# An antibody Fv against a MucR family transcriptional regulator

The target, a MucR family regulator from Rhodobacterales: MSGTGAGDGSGRGLRPRPAVPVETSVTPDYIICLETGRKLVLLRRHLRERLNLTPEEYRRKWGLPPEYPMAAPNYARKRAQIYP

The starting antibody Fv: VH: EVQLQESGPSLVKPSQTLSLTCSVTGDSDTDGAWSWIRKFPGNKLEYMGYILYSGYAVYHPSLKSRISITRDTSKNQYYLQLNSVTTEDTATYYCARGSLQYWGQGTSVTVSS VL: DIVLTQSPATLSVTPGDSVSLSCRASQSVDDDLHWYQQKSHESPRLLIKYASERVSGIPSRFSGSGSGTDFTLSINSVETEDFGMYFCQQGKDEPRTFGGGTKLEIK

Here is the predicted structure of the unmutated complex.
């Protein structure tokens, strides 16, 4: 079972398109969740805790590459600047 | 405070459809997930499936031919429908929010002639 | 399906004892492993998320450790209200699965 919602037994209320275009969903300071439209620094926790989706399930649903980030790029850089 | 409460019949005959409702209060969040879990006699837990607010649903593979999880967002209610039940579907049924942070009280369902 | 094997099945202790409960996964679940407590006639309660993160409001005597396939829930100085069932649960893969549980009971 892929979790795409197109499979057997899934509901028919799937969102036909993402909340924003994929190509504009990642910025250095935040990521926009394609399912909910929320702006987030930490996408993984939003997916897991609110939506019960793993990053892999989310990437599969939206056709995203394996390197599509789960946290805003500047988040990791901020940690290096503050706590080398 | 988020509160969840399951309701529905406590006794269902074999081959009938089990229908349960999860009523939610104290939660204004409209973009999350809602899950159904059951506990069999003997304390075995099974994650039956979940639905997102958008209507996107995921089901346990062993149930997908007879399960339906739906919602009515205007009533803050989430529904479980399980067709063609057998005595092996006797369990306590729970609804839960998200990745199981909040659980309902559970409702005991017996499938018997 | 990822099978979670909990041991021991039953653990009989006296209040004040410290205990460790084991959960072993049939394949790596990374840190996507969560612990629940269920007392008689109550719903499960989330104690530890992501292997080691204690949920707000859970007493500090509860702690979790491990990653990959081997996980431990520790309870330092068991109190009378701690007796009941403990379940682990993985969210790494579909279907989501629970362990068979450990019953913590008074000796």
């Amino acid at each position: 079972m892929s979790g795409t919602g197109a499979g057997d037994g899934s509901g028919r209320g799937l969102r036909p398109r993402p909340a924003v275009p994929v190509e504009t969903s990642v910025t250095p300071d935040y990521i926009i969740c394609l399912e909910t439209g929320r702006k987030l620094v930490l996408l993984r926790r939003h997916l897991r805790e609110r939506l019960n989706l793993t990053p892999e399930e989310y990437r599969r649903k939206w056709g995203l590459p394996p390197e599509y980030p789960m946290a805003a790029p500047n988040y990791a850089r901020k940690r290096a600047q503050i706590y080398p | 405070e988020v509160q969840l409460q399951e309701s529905g019949p406590s006794l269902v005959k074999p081959s009938q459809t089990l229908s349960l409702t999860c009523s939610v209060t104290g939660d204004s969040d409209t973009d999350g997930a809602w899950s159904w879990i059951r506990k069999f006699p003997g304390n075995k837990l099974e994650y039956m499936g979940y639905i997102l607010y958008s209507g996107y649903a995921v089901y346990h593979p062993s149930l997908k031919s007879r399960i339906s999880i739906t919602r009515d967002t205007s009533k803050n209610q989430y529904y479980l429908q399980l067709n063609s039940v057998t005595t092996e579907d006797t369990a306590t049924y729970y609804c839960a929010r998200g990745s199981l942070q909040y659980w309902g009280q559970g409702t005991s369902v017996t499938v018997s002639s | 399906d990822i099978v979670l094997t909990q041991s021991p099945a039953t653990l009989s202790v006296t209040p004040g004892d410290s205990v460790s409960l084991s959960c072993r996964a049939s394949q790596s679940v990374d840190d996507d492993l969560h612990w629940y407590q269920q007392k008689s006639h109550e719903s499960p309660r989330l104690l530890i998320k992501y292997a080691s993160e204690r949920v707000s409001g859970i007493p500090s005597r509860f702690s979790g450790s491990g990653s990959g396939t081997d996980f431990t829930l520790s309870i330092n100085s068991v109190e009378t209200e701690d007796f009941g069932m403990y379940f682990c649960q993985q969210g790494k893969d579909e279907p989501r699965t629970f362990g068979g549980g450990t019953k913590l009971e008074i000796k």

The site centered on target Arg45, Arg48, Glu49, Arg50 and Leu51, all helical, and the adjoining loop residues Asn52 and Leu53. Target Glu35, Thr36, Arg38, Glu57 and Lys61 lay around this core. Antibody residues are numbered sequentially along each chain. All structures and changes in binding described here came from computer prediction, and none was measured at the bench.

## CDR-H2 and its neighbors

The first candidate combined heavy-chain Y53P and G55P, and predicted binding was improved. Neither original residue had held a steady contact. In a shifted pose, Pro53 packed against target Glu35, Thr36 and Leu51, while Pro55 stayed clear and heavy-chain Ser54 gained hydrogen bonds to Glu35 and Lys61. Proline restricts the backbone, so the pair may have steadied the loop. This became the current lead.

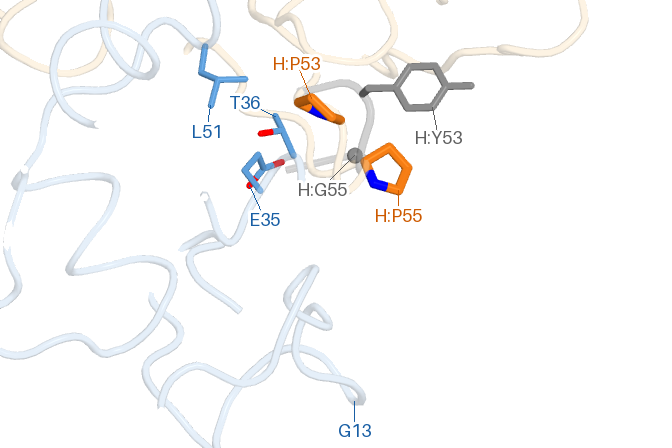
Heavy-chain Y53P and G55P near target Glu35, Thr36 and Leu51, with old side chains gray, new ones orange and target residues blue. The close-ups each come from a single predicted structure, whose polar contacts are dashed; the discussion ignores those that don't recur across predictions.

Heavy-chain Y50N was predicted to weaken binding. Tyr50 had packed on target Asn52 and hydrogen-bonded to its backbone. Asparagine bonded to the backbones of Leu51 and Asn52, but lost the packing, and the pose moved. Hydrogen bonds apparently could not replace the ring, and the change was dropped.

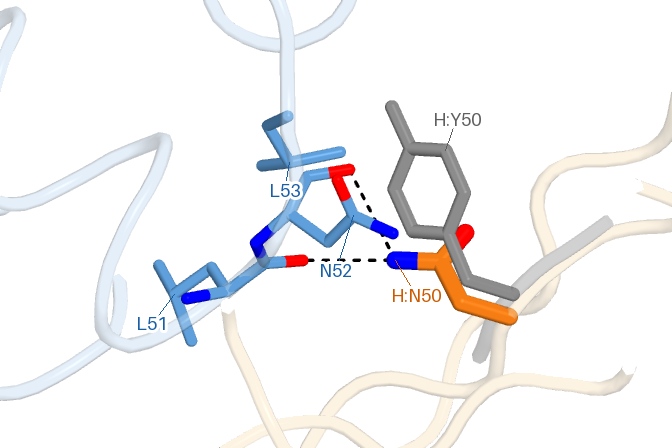
Heavy-chain Y50N near target Leu51, Asn52 and Leu53, with the old binder laid onto the new pose.

With heavy-chain S54E, predicted binding was sharply reduced. The serine had hydrogen-bonded to target Glu35 and Lys61, and without it no reliable complex emerged. Glutamate might have suited the lysine, but it probably brought too much bulk and negative charge beside Glu35.

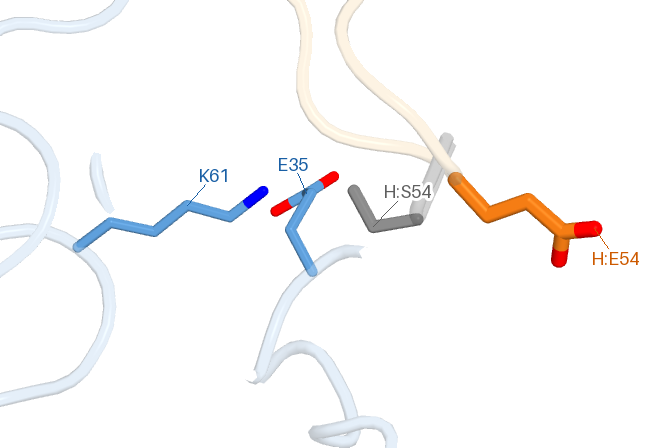
Heavy-chain S54E, laid onto the earlier pose, beside target Glu35 and Lys61.

Pairing heavy-chain D31N with light-chain R96S also greatly weakened predicted binding. Asp31 had formed a salt bridge with target Arg38, while Arg96 had hydrogen-bonded to Asn52 and paired with Glu57. Both charges were removed together and the model found no convincing placement, so the loss could not be assigned to either.

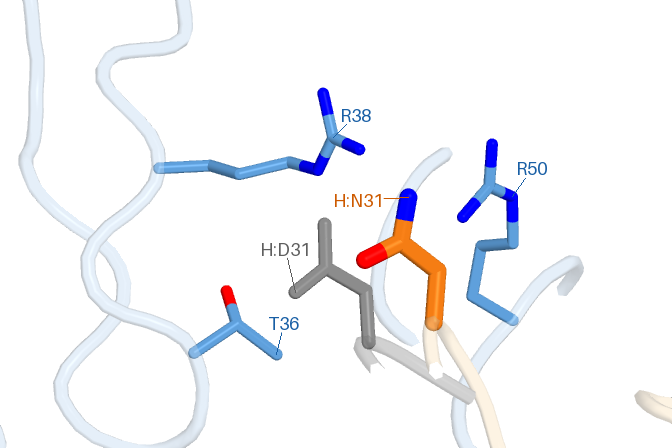
Heavy-chain D31N, laid onto the earlier pose, near target Thr36, Arg38 and Arg50.

Heavy-chain P53Y restored the original tyrosine and left predicted binding essentially unchanged. The ring only grazed target Glu35, giving up proline's packing, while salt bridges to target Arg48 and Arg50 returned elsewhere. Pro53 thus seemed dispensable, which pointed to Pro55 as the likelier source of the earlier gain. The current lead kept both prolines.

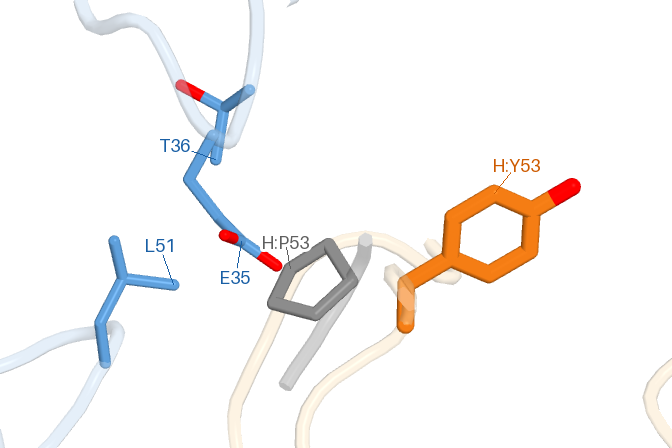
Heavy-chain P53Y beside target Glu35, Thr36 and Leu51.

## Contacts from Glu35 to Lys61

Heavy-chain Y50I with light-chain Y50D was predicted to weaken binding severely. The heavy-chain tyrosine had rested on target Asn52 and the light-chain one on Arg48. Aspartate could in principle pair with that arginine, but with both rings gone the Fv had no credible pose.

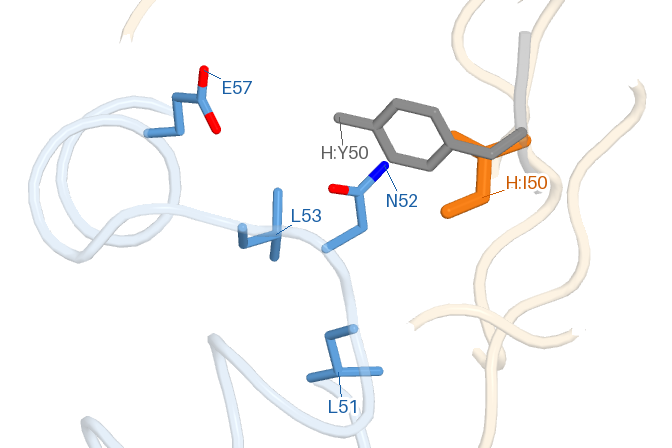
Heavy-chain Y50I, laid onto the earlier pose, near target Leu51, Asn52, Leu53 and Glu57.

A candidate carrying heavy-chain Y50E and Y56N likewise showed much lower predicted binding. Besides the Tyr50 contact with target Asn52, it gave up Tyr56, which had packed on Lys61 and on Ser2 and Gly3 at the target's N terminus. No dependable structure resulted, perhaps because the smaller polar side chains could not cover the same surface.

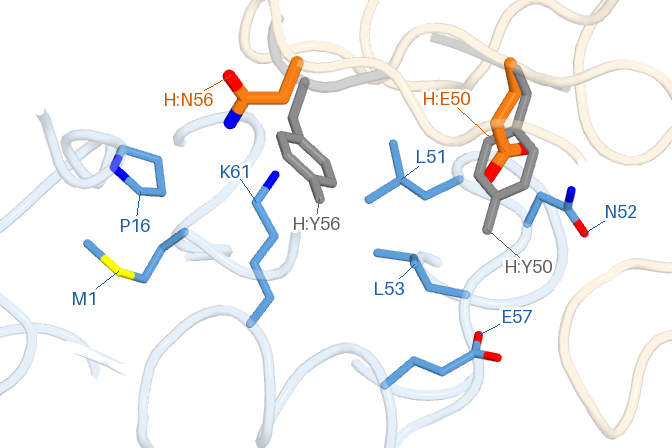
Heavy-chain Y50E and Y56N, laid onto the earlier pose, near target Asn52, Glu57 and Lys61.

Predicted binding fell steeply with heavy-chain A33T and S54W. Ala33 had lain against target Leu51, with a backbone-to-backbone hydrogen bond to Arg50, and Ser54 had bridged Glu35 and Lys61. Either larger side chain could have crowded these close contacts, though the modelled complex was too uncertain to show it.

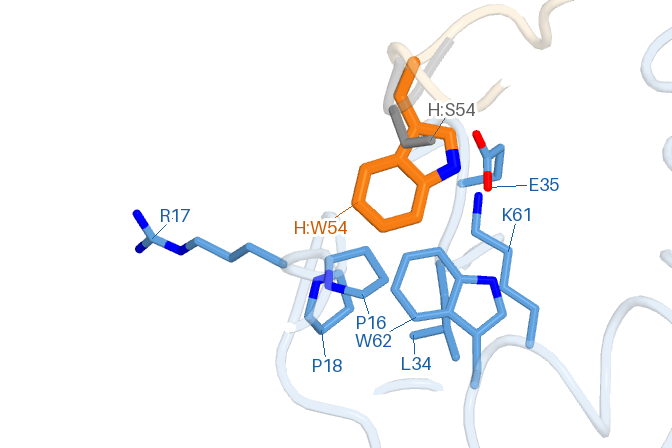
Heavy-chain S54W, laid onto the earlier pose, among target Pro16, Glu35, Lys61 and Trp62.

Heavy-chain S54Y and light-chain R96Y together reduced predicted binding drastically. Again there was no trustworthy pose. Tyrosine retains a hydroxyl, but holds it much farther out than the serine that reached target Glu35, and it lacks the charge with which Arg96 met Glu57.

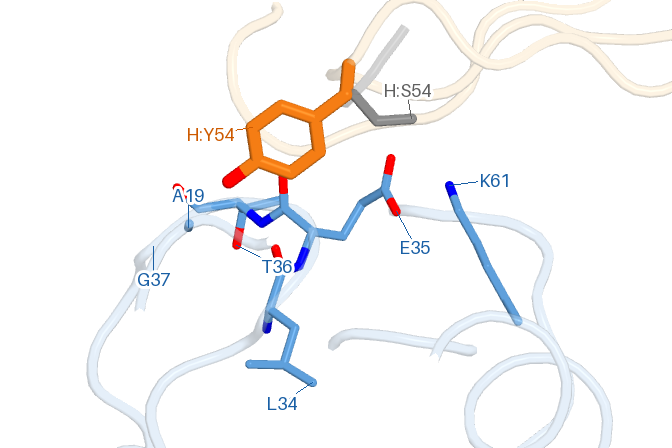
Heavy-chain S54Y, laid onto the earlier pose, near target Glu35, Thr36 and Lys61.

For heavy-chain P53A plus light-chain R96S, the prediction was far weaker binding. Pro53 had packed on target Glu35, Thr36 and Leu51, and Arg96 had held Asn52 and Glu57; the variant could not be placed reliably. Since position 53 had tolerated tyrosine, suspicion fell mainly on the lost arginine, although alanine was never tested alone.

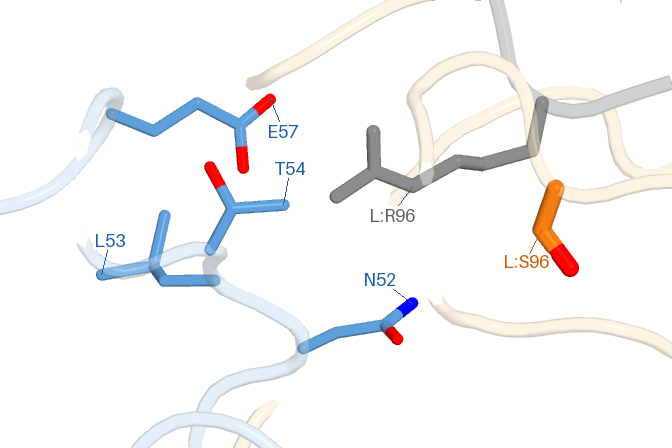
Light-chain R96S near target Asn52, Leu53, Thr54 and Glu57.

## CDR-H1, CDR-L3 and the region around Asn52

The combination of heavy-chain D31R and light-chain E94Q was predicted to strengthen binding. Arg31 still packed on target Thr36, but traded the salt bridge with Arg38 for a nearby like charge, which hardly explained a gain. Glu94 had sat close to target Glu57, and neutral glutamine barely brushed it. Relief of that repulsion was a plausible cause, though the changes were not separated. Both were carried forward in the current lead.

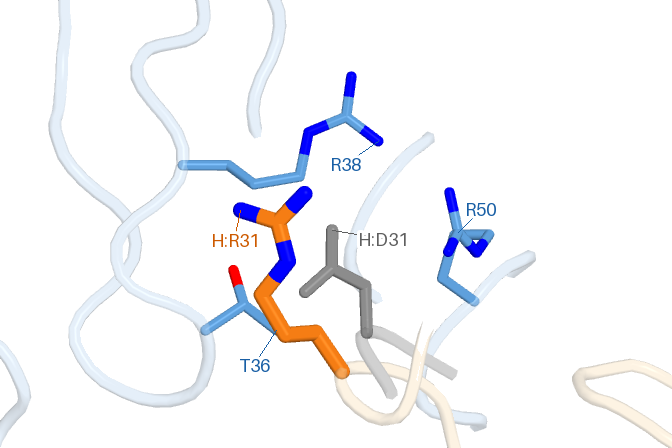
Heavy-chain D31R beside target Thr36, Arg38 and Arg50.

Heavy-chain G98V with light-chain R96K reduced predicted binding substantially. Valine packed on target Arg50, Leu51 and Asn52, where glycine had made only glancing contact. Lysine kept the salt bridge to Glu57 but lost arginine's hydrogen bonds to Asn52. Positive charge alone may have been insufficient, or the valine may have crowded the interface.

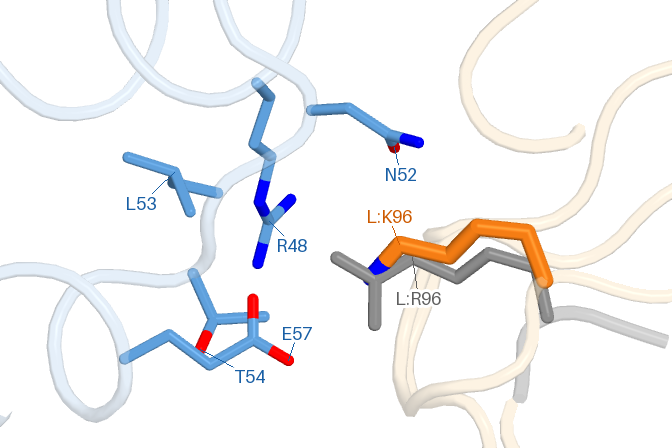
Light-chain R96K near target Arg48, Asn52 and Glu57.

On its own, heavy-chain Y50V was predicted to weaken binding greatly. Valine made no lasting contact, so both the packing on target Asn52 and the bond to its backbone disappeared. Compared with the milder loss for asparagine, this suggested that tyrosine's ring and hydroxyl each contributed.

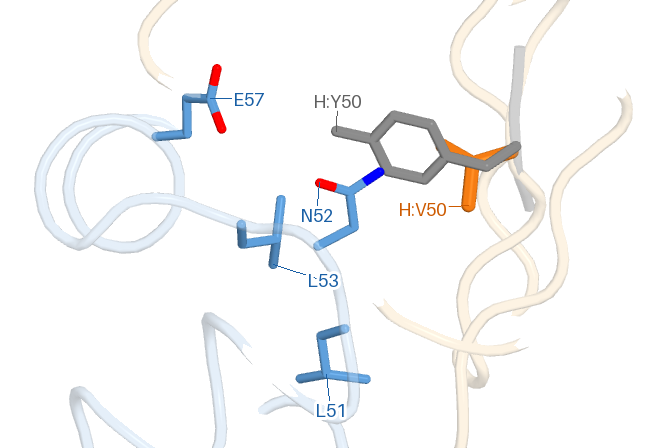
Heavy-chain Y50V near target Leu51, Asn52, Leu53 and Glu57.

Predicted binding was also much reduced by heavy-chain Y50T with light-chain R96S. Both original residues had gripped target Asn52. Threonine scarcely reached it, and serine made no stable contact at all. The pose shifted and heavy-chain Tyr47 lost its own bond to Asn52; a new one from heavy-chain Ser35 evidently did not compensate.

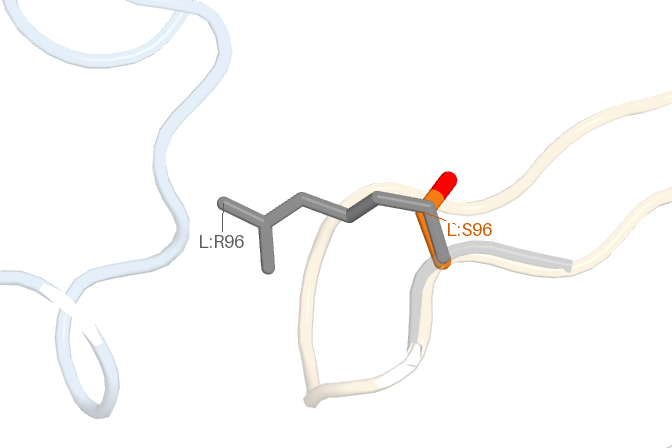
Light-chain R96S, with the old binder laid onto the new pose and no target residue close enough to draw.

Heavy-chain G32W improved predicted binding. Glycine had only skimmed target Arg50 and Leu51, whereas tryptophan packed against Arg50. An indole offers a broad, electron-rich face that suits arginine, which probably helped. Light-chain Asp31 and Tyr50 also gained contacts with target Arg48, although that tyrosine let go of Arg45 and Glu49. This candidate became the current lead.

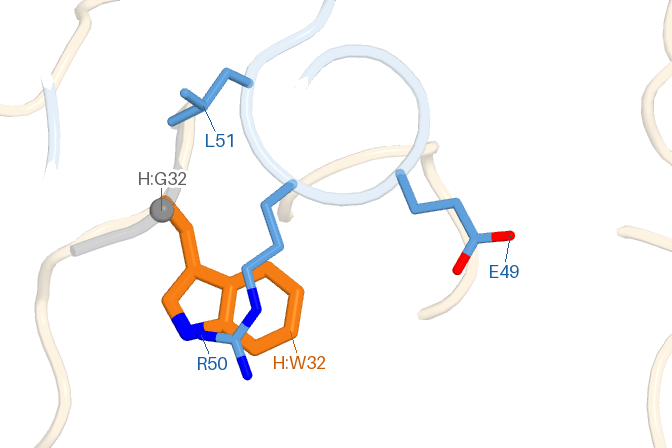
Heavy-chain G32W beside target Glu49, Arg50 and Leu51.

Heavy-chain A57Q together with light-chain R96W was predicted to weaken binding markedly. Ala57 had made no steady contact, and glutamine merely grazed target Ser2 and Gly3. Tryptophan packed on Arg48 and Asn52, but arginine's hydrogen bonds to Asn52 and salt bridge to Glu57 were gone. Those polar losses seemed the likelier cause, and the current lead stood.

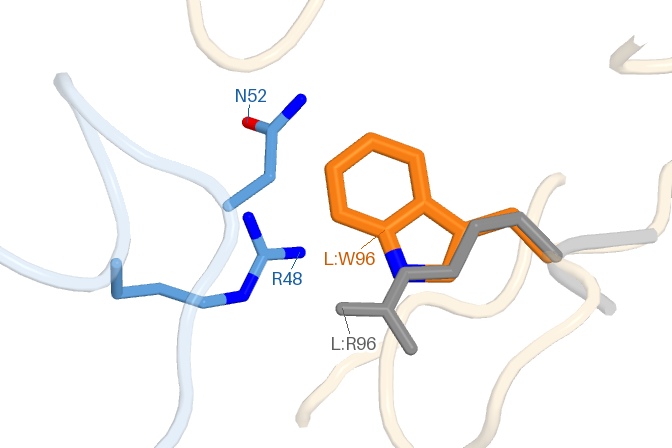
Light-chain R96W near target Arg48 and Asn52, with the old binder laid onto the new pose.

## The complete interface

The best design carried heavy-chain D31R, G32W, Y53P and G55P, plus light-chain E94Q. Its predicted binding was far stronger than that of the starting Fv, and its interface was modelled with confidence.

Its sequence: VH: EVQLQESGPSLVKPSQTLSLTCSVTGDSDTRWAWSWIRKFPGNKLEYMGYILPSPYAVYHPSLKSRISITRDTSKNQYYLQLNSVTTEDTATYYCARGSLQYWGQGTSVTVSS VL: DIVLTQSPATLSVTPGDSVSLSCRASQSVDDDLHWYQQKSHESPRLLIKYASERVSGIPSRFSGSGSGTDFTLSINSVETEDFGMYFCQQGKDQPRTFGGGTKLEIK

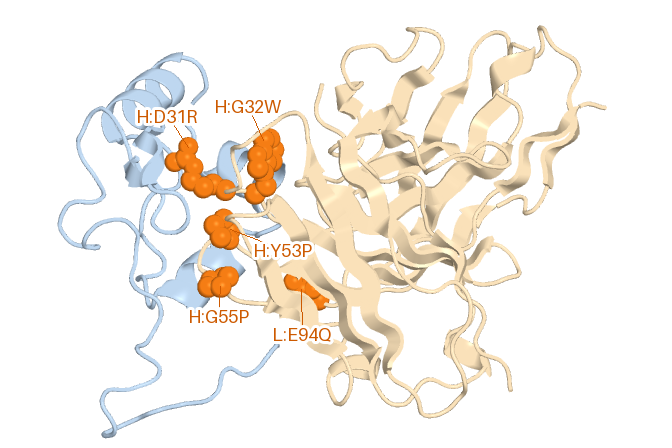
The final complex, with the target pale blue, the binder pale orange and side chains that differ from the start as orange spheres.

The predictions favored a binder that surrounded target Asn52 with heavy-chain Tyr47 and Tyr50 and light-chain Arg96. Heavy-chain position 50 did best with tyrosine's combination of ring and hydrogen-bond donor. Light-chain position 96 appeared to need arginine, which reached both Asn52 and Glu57, although every replacement came with a second change.

Around this core, they favored a small hydroxyl side chain at heavy-chain 54 for target Glu35 and Lys61, proline at heavy-chain 55, and tryptophan at heavy-chain 32 against Arg50. Heavy-chain 53 accepted proline or tyrosine. Salt bridges completed the modelled interface: heavy-chain Asp29 met target Arg50, while light-chain Asp31, Lys49 and Glu53 met Arg48, Glu49 and Arg45, respectively.

The predictions argued against shortening heavy-chain Tyr50, placing acidic or bulky residues at heavy-chain 54, and trading light-chain Arg96's polar contacts for packing. More tentatively, they favored keeping negative charge at light-chain 94 away from target Glu57.